Side-chain edits in a minibinder against a GTP pyrophosphokinase

The site on this Bacillota GTP pyrophosphokinase posed a problem of mixed chemistry. Its largely helical surface set hydrophobic and aromatic side chains among lysines, glutamates and serines, so a binder had to cover the nonpolar parts while accommodating charges of both signs. All structures and binding changes described here were computed predictions, and none was measured.

Target sequence: MNMLYLAFKISKKYHKGQKDKGGEDYFLHPLAVAKRVTTREEKITALLHDTLEDTSLTEEELLSFGFEKKIVDAVVLLTQKKEISRQEYLSKIKNDPLARTVKLADLSHNSEISRIPEPTKKDIERVEKYKREIEYLKGHLL

Starting binder sequence: MTFEEAIKNLRKLAKKMDPKDRKYIEKALKRFESGEISTMKGAFAANADLRSKLLEKDLMGKSEAMIDVLPAFRKKVEKREAREKKQ

The two are predicted to dock like this:
Amino acid sequence: MNMLYLAFKISKKYHKGQKDKGGEDYFLHPLAVAKRVTTREEKITALLHDTLEDTSLTEEELLSFGFEKKIVDAVVLLTQKKEISRQEYLSKIKNDPLARTVKLADLSHNSEISRIPEPTKKDIERVEKYKREIEYLKGHLL
Amino acid sequence: MTFEEAIKNLRKLAKKMDPKDRKYIEKALKRFESGEISTMKGAFAANADLRSKLLEKDLMGKSEAMIDVLPAFRKKVEKREAREKKQ
């Protein structure tokens, strides 16, 4: 069994029934992020990157399916927790090349304003925030 | 999907396998059915063991059914624990 295919199946299963703001299947988001990255490890991480945050899937469960610890650790880093500030969250991601690459792709996909049919002022401000975060992760801002 | 449905699908998969390889899935089935596996930590360990065995035989695709088993089992465990905590 190809581990990339397994990640695809797990992501699709656990996101089943979830919708994005536009009413589309949420699973299309991790799929789109996976298409924006290149290596096999990056694609697996992208497919799984929201599963710990948005589904019942757990870190221990991912390990039980045989995913490498470097991938599972990157998914954990990509999971925002309430007790950690946005700045601390991004700082930890910046220091992990796998997580950083996937987060850049995630932010790039989320910053496409054309995907929001009638963007509000809040949507525009959120997109501008994401663009600043991209520059931070690239090392262009401090 | 219910836990019972997920287990039935796993058993159906085992029946389609070569008899000598079937034992790996049948062992996991017995552990779930007997109550030997009663916690999520135990279920994760059983999944890891099954996948390790199937990897050696190039049968990793046969463990796909565990994708359905684990979340259904979690719901069963959580319901049991919630009832026990209230009693």
């Amino acid at each position: 069994m190809n581990m990339l295919y397994l990640a695809f199946k797990i992501s699709k299963k656990y996101h089943k029934g979830q919708k994005d703001k536009g009413g589309e299947d949420y699973f299309l988001h991790p799929l789109a992020v996976a298409k924006r990255v290149t290596t096999r490890e990056e694609k697996i991480t992208a497919l799984l990157h929201d599963t710990l945050e948005d589904t019942s899937l757990t870190e221990e469960e991912l390990l039980s399916f045989g995913f490498e610890k470097k991938i599972v650790d990157a998914v954990v880093l990509l999971t925002q927790k309430k007790e950690i500030s946005r700045q601390e969250y991004l700082s930890k991601i910046k220091n992990d090349p796998l997580a950083r690459t996937v987060k850049l792709a995630d932010l790039s996909h989320n910053s496409e304003i054309s995907r929001i049919p009638e963007p509000t002022k809040k949507d525009i401000e959120r997109v501008e925030k994401y663009k600043r975060e991209i520059e931070y992760l690239k090392g262009h801002l401090l | 999907m219910t836990f019972e449905e997920a287990i039935k699908n796993l058993r159906k998969l085992a029946k389609k396998m070569d008899p000598k390889d079937r034992k790996y899935i049948e062992k996991a089935l017995k552990r779930f059915e007997s109550g030997e596996i009663s916690t999520m930590k135990g279920a994760f360990a059983a999944n890891a063991d099954l996948r390790s065995k199937l990897l050696e035989k190039d049968l990793m695709g046969k463990s796909e059914a565990m994708i359905d088993v684990l979340p259904a089992f979690r719901k069963k465990v959580e319901k049991r624990e919630a009832r026990e905590k209230k009693q």

The 87-residue binder faced the target with its third helix, which carried Phe44, Asn47, Ala48 and Arg51, and its fourth, which carried Met60, Glu64, Ile67, Asp68, Leu70, Pro71 and Arg74. Each variant was made from, and compared with, the best design up to that point, called the parent.

The variant with Glu64→Asn and Arg74→Tyr was expected to bind more weakly than the parent. Binder Glu64 had only grazed target Tyr5 and Lys9, whereas Arg74 had formed a salt bridge with target Glu61 and a hydrogen bond to the backbone of target Ser56. The variant could not be placed reliably, leaving its contacts unknown. Tyrosine cannot supply that salt bridge, but the edits shared the result.

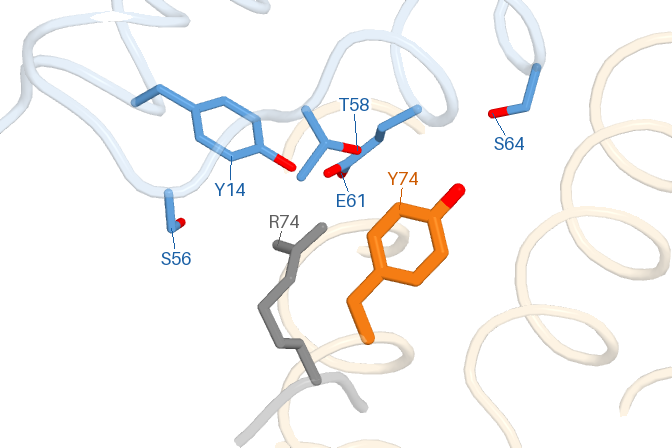
Arg74→Tyr laid onto the parent's pose, with the old side chain gray, the new one orange and target residues, including Ser56 and Glu61, blue. Each close-up shows one of several predicted models, with close polar atoms joined by dashes; the description keeps to bonds found in a majority of the models.

The predicted outcome of Ala48→Gly with Ile67→Arg was a loss of engagement. Binder Ala48 had rested against target Ser64, and Ile67 had lain among target Leu6, Ile10, Lys13 and Phe65. No dependable arrangement emerged. Glycine may have loosened the helix, and arginine may have been ill suited to a largely nonpolar patch bordered by lysine.

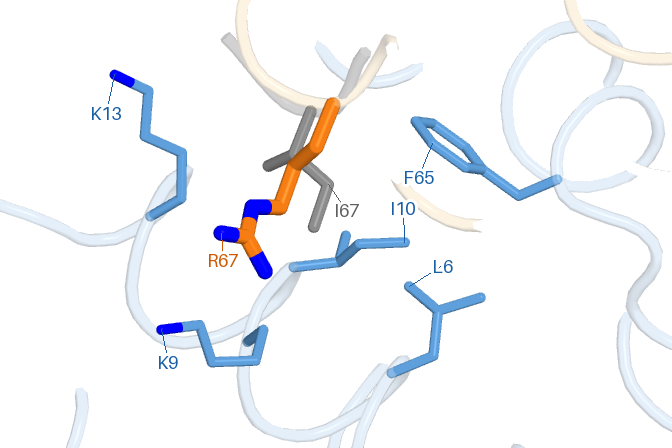
Ile67→Arg laid onto the parent's pose, with target Leu6, Ile10, Lys13 and Phe65.

For this binder, Glu64→Arg hindered predicted binding and left the docking uncertain. The glutamate's faint contacts with target Tyr5 and Lys9 understated its apparent importance. A negative charge near Lys9 may have been useful, since arginine reversed it and the earlier asparagine removed it.

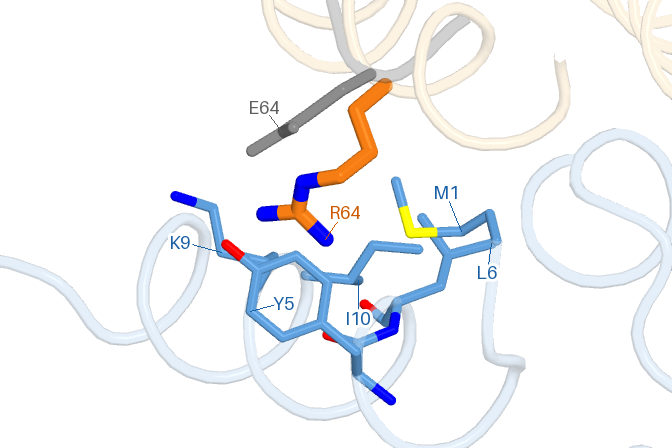
Glu64→Arg laid onto the parent's pose, with target Tyr5, Leu6 and Lys9.

With Arg51→Ile and Met60→His, modelled binding suffered. Binder Arg51 had lain against target Phe65 and hydrogen-bonded to its backbone, while Met60 had touched target Met1. Isoleucine has no side-chain donor, and histidine is more polar and less flexible than methionine. Either could have mattered, and the complex was too uncertain to distinguish them.

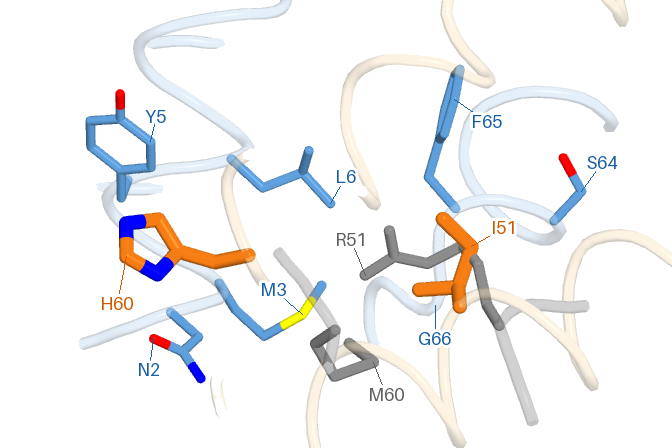
Arg51→Ile and Met60→His, with target residues including Asn2, Tyr5 and Phe65.

Once Phe44→Arg was made, the computed interaction was undermined. The binder's ring had covered target Glu60, Glu61 and Ser64. Although arginine might seem a natural partner for glutamates, the variant found no well-defined position, suggesting that a broad, flat packing surface counted for more here than complementary charge.

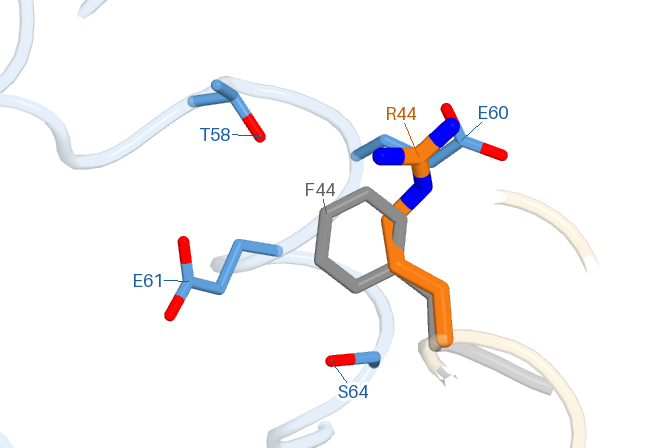
Phe44→Arg laid onto the parent's pose, with target Glu60, Glu61 and Ser64.

One would have expected the Ile67→Leu variant to bind about as tightly as the parent. Leucine met the same target residues, Leu6, Ile10, Lys13 and Phe65, so this patch apparently accepted either branching pattern in a hydrophobic side chain of this size. The parent kept its isoleucine.

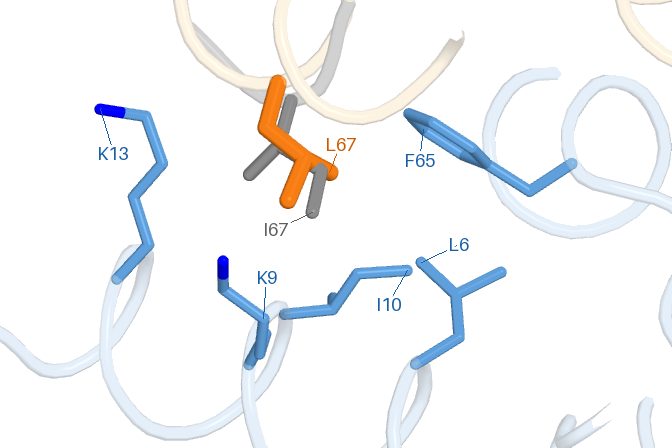
Ile67→Leu, with target Leu6, Ile10, Lys13 and Phe65.

The outcome of Asn47→Gln with Arg51→Glu was a predicted loss. Binder Asn47 had hydrogen-bonded to both the side chain and backbone of target Ser64 and had touched Phe65. The new contacts could not be established. Glutamine's extra methylene may have displaced the amide, while glutamate could not replace Arg51 as a donor to the target backbone.

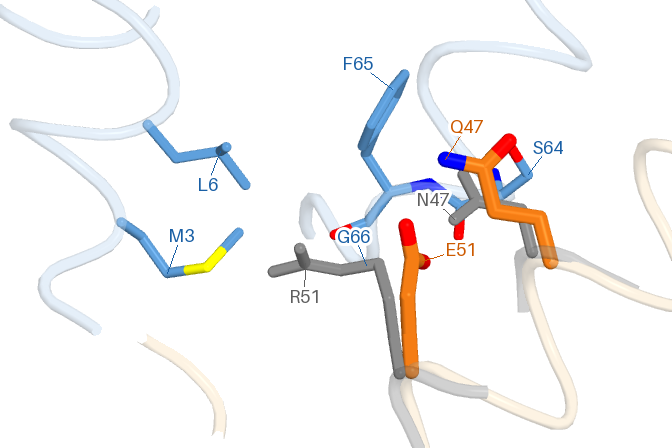
Arg51→Glu and Asn47→Gln laid onto the parent's pose, with target Ser64, Phe65 and Gly66.

Leu70→Glu was computed to hinder binding. The binder's leucine had sat against target Glu61 and Phe65, and its replacement gave no trustworthy complex. A carboxylate there would plausibly have been repelled by the former and made a poor partner for the ring of the latter.

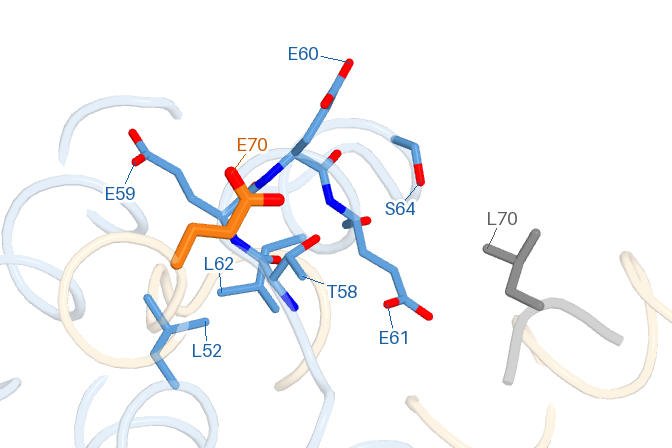
Leu70→Glu laid onto the parent's pose, with target Glu60, Glu61 and Ser64.

In the case of Phe44→Ile with Asn47→Met, predicted binding suffered and the binder's placement became unclear. Isoleucine offered less surface than the ring that had spanned target Glu60, Glu61 and Ser64, and methionine lacked the amide that had bonded to Ser64. Hydrophobic character alone did not appear sufficient for this pair of positions.

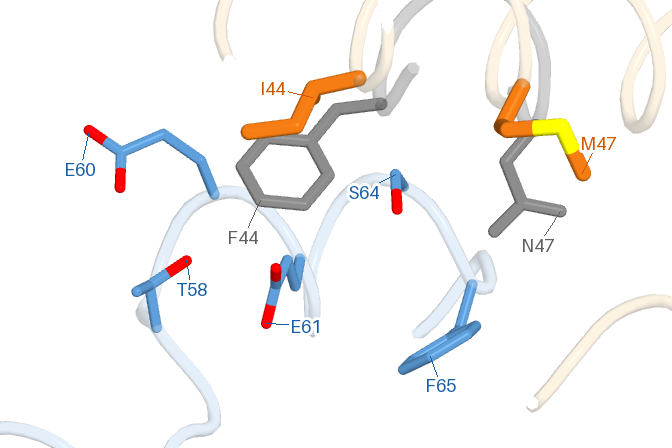
Phe44→Ile and Asn47→Met, with target Glu60, Glu61, Ser64 and Phe65.

After Arg51→Lys and Pro71→Asp, the modelled interaction was weakened, with no settled binding geometry. Lysine kept the charge but lost the flat guanidinium group of the arginine that had engaged target Phe65. Aspartate put a short, charged side chain where binder Pro71 had touched target Tyr14. Their separate effects were unresolved.

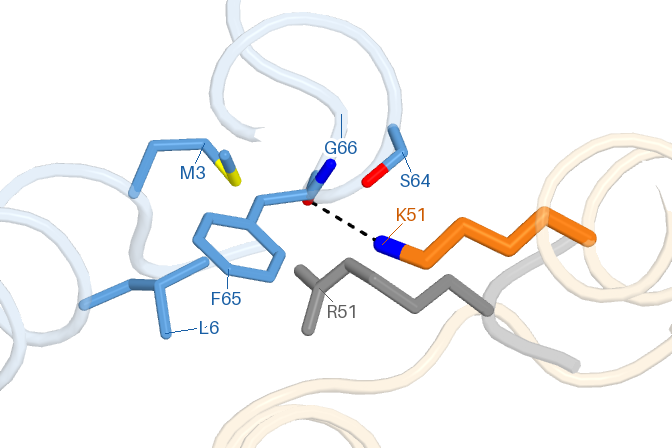
Arg51→Lys, with target Ser64, Phe65 and Gly66.

The Met60→Gln variant was expected to bind more weakly. Glutamine is close to methionine in length, yet the variant did not dock convincingly. The binder's contact with target Met1 may therefore have depended on nonpolar character more than reach.

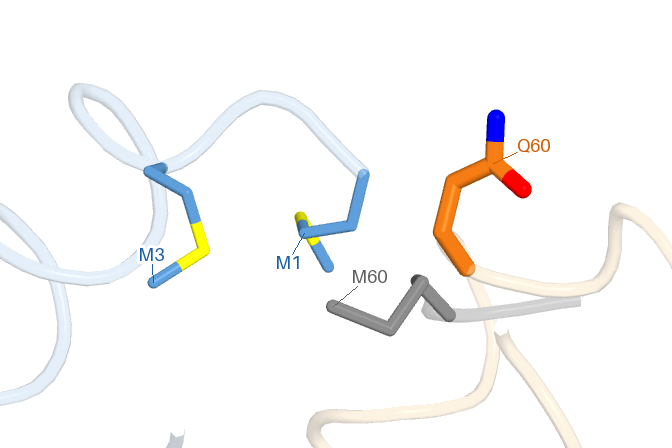
Met60→Gln laid onto the parent's pose, with target Met1 and Met3.

For Met60→Asn, the computed outcome was also a loss, and the contacts were again indeterminate. Asparagine is shorter as well as polar. Together with glutamine and the earlier histidine, it supported the inference that target Met1 was better met by a flexible, hydrophobic side chain.

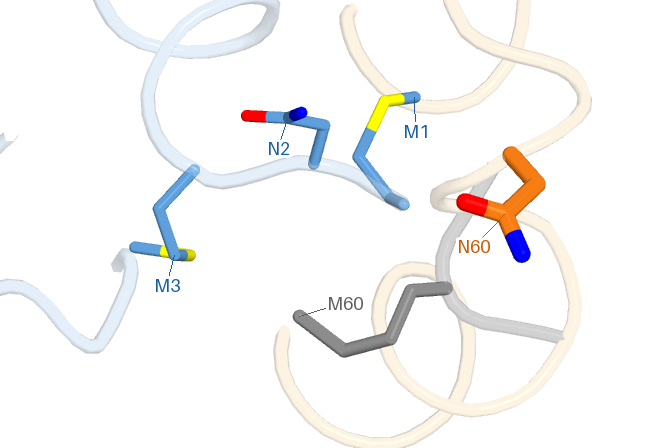
Met60→Asn laid onto the parent's pose, with target Met1, Asn2 and Met3.

Arg51→Leu with Leu70→Tyr hindered predicted binding. Both original binder residues had touched target Phe65, and no reliable structure showed what their replacements did. Leucine gave up the hydrogen bond to the target backbone, and tyrosine may have crowded the space beside target Glu61. Every Arg51 replacement had fared worse, but always with a second edit.

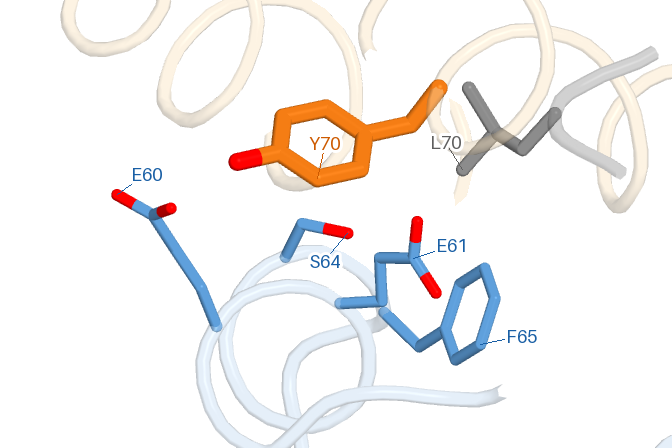
Leu70→Tyr, with target Glu61, Ser64 and Phe65.

With Pro71→Gln, predicted binding improved, and this variant became the parent. Glutamine lay against target Tyr14, as proline had. Elsewhere, binder Met60 gained contact with target Tyr5, while binder Asn47, Ile67 and Leu70 lost their contacts with target Phe65, Leu6 and Glu61, respectively. These shifts did not clearly explain the gain. Glutamine restores the backbone NH that proline lacks and may have let the fourth helix settle better.

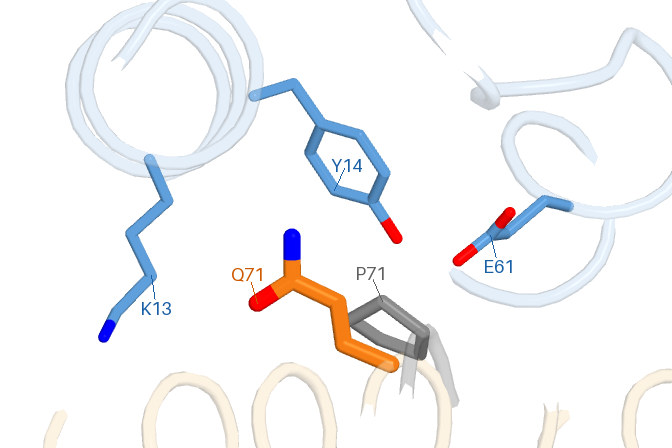
Pro71→Gln, with target Lys13, Tyr14 and Glu61.

Once Phe44→Arg was made in this new parent, the computed interaction was severely undermined. The binder again lost its ring against target Glu60, Glu61 and Ser64 and could not be positioned with any certainty. Gln71 evidently did not make the phenylalanine dispensable.

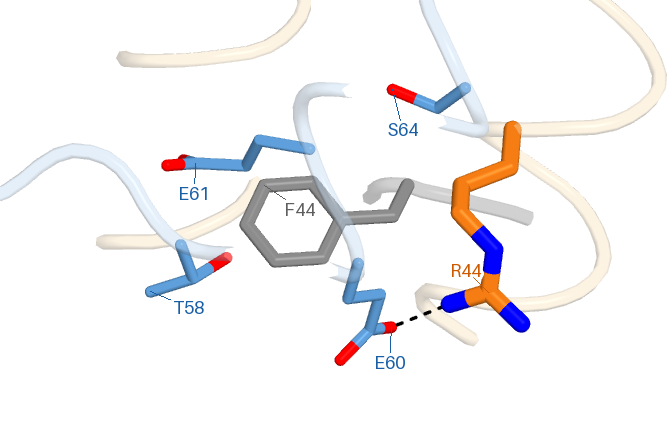
Phe44→Arg, with target Thr58, Glu60, Glu61 and Ser64.

The variant with Gly42→Gln and Lys62→Tyr was expected to bind far more tightly, and both edits were kept. Neither binder position, in the third and fourth helices respectively, made lasting contact with the target before or after. Binder Asn47 regained target Phe65, and binder Ser63 came against target Leu6 and Phe65, although a salt bridge that the parent had between binder Glu64 and target Lys9 was lost. The effect was presumably indirect, perhaps through a steadier helix on replacing glycine or better internal packing by tyrosine, and neither edit was tested alone.

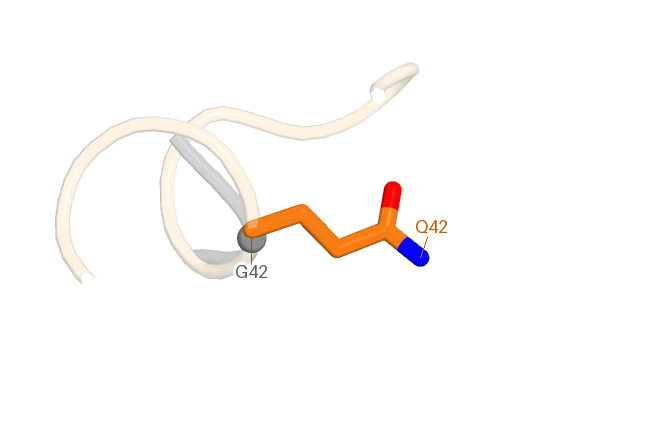
Gly42→Gln, with no target residue near enough to be drawn.

The best design thus carried Gly42→Gln, Lys62→Tyr and Pro71→Gln. It had a confidently modelled interface and was predicted to bind far better than the start.

Final binder sequence: MTFEEAIKNLRKLAKKMDPKDRKYIEKALKRFESGEISTMKQAFAANADLRSKLLEKDLMGYSEAMIDVLQAFRKKVEKREAREKKQ

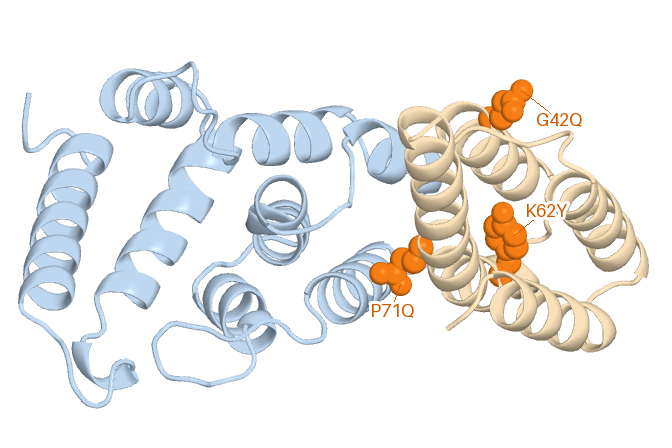
The final complex, with the target pale blue, the binder pale orange and the side chains changed from the start as orange spheres.

The predictions favored a binder that surrounded target Phe65 with nonpolar surface, including Leu70, Met66 and either isoleucine or leucine at position 67. They also favored the ring of binder Phe44 over target Glu60, Glu61 and Ser64, a hydrophobic Met60 toward target Met1, and glutamine over proline at position 71 beside target Tyr14. The polar anchors were binder Asn47 to target Ser64, Arg51 to the backbone of target Phe65, Asp68 to target Lys13 and Arg74 to target Glu61, although none was edited alone. The clearest things to avoid were arginine at binder position 44 or 64, glutamate at 70 and polar amides at 60. Beyond the contact surface, the predictions favored binder Gln42 and Tyr62 as a pair.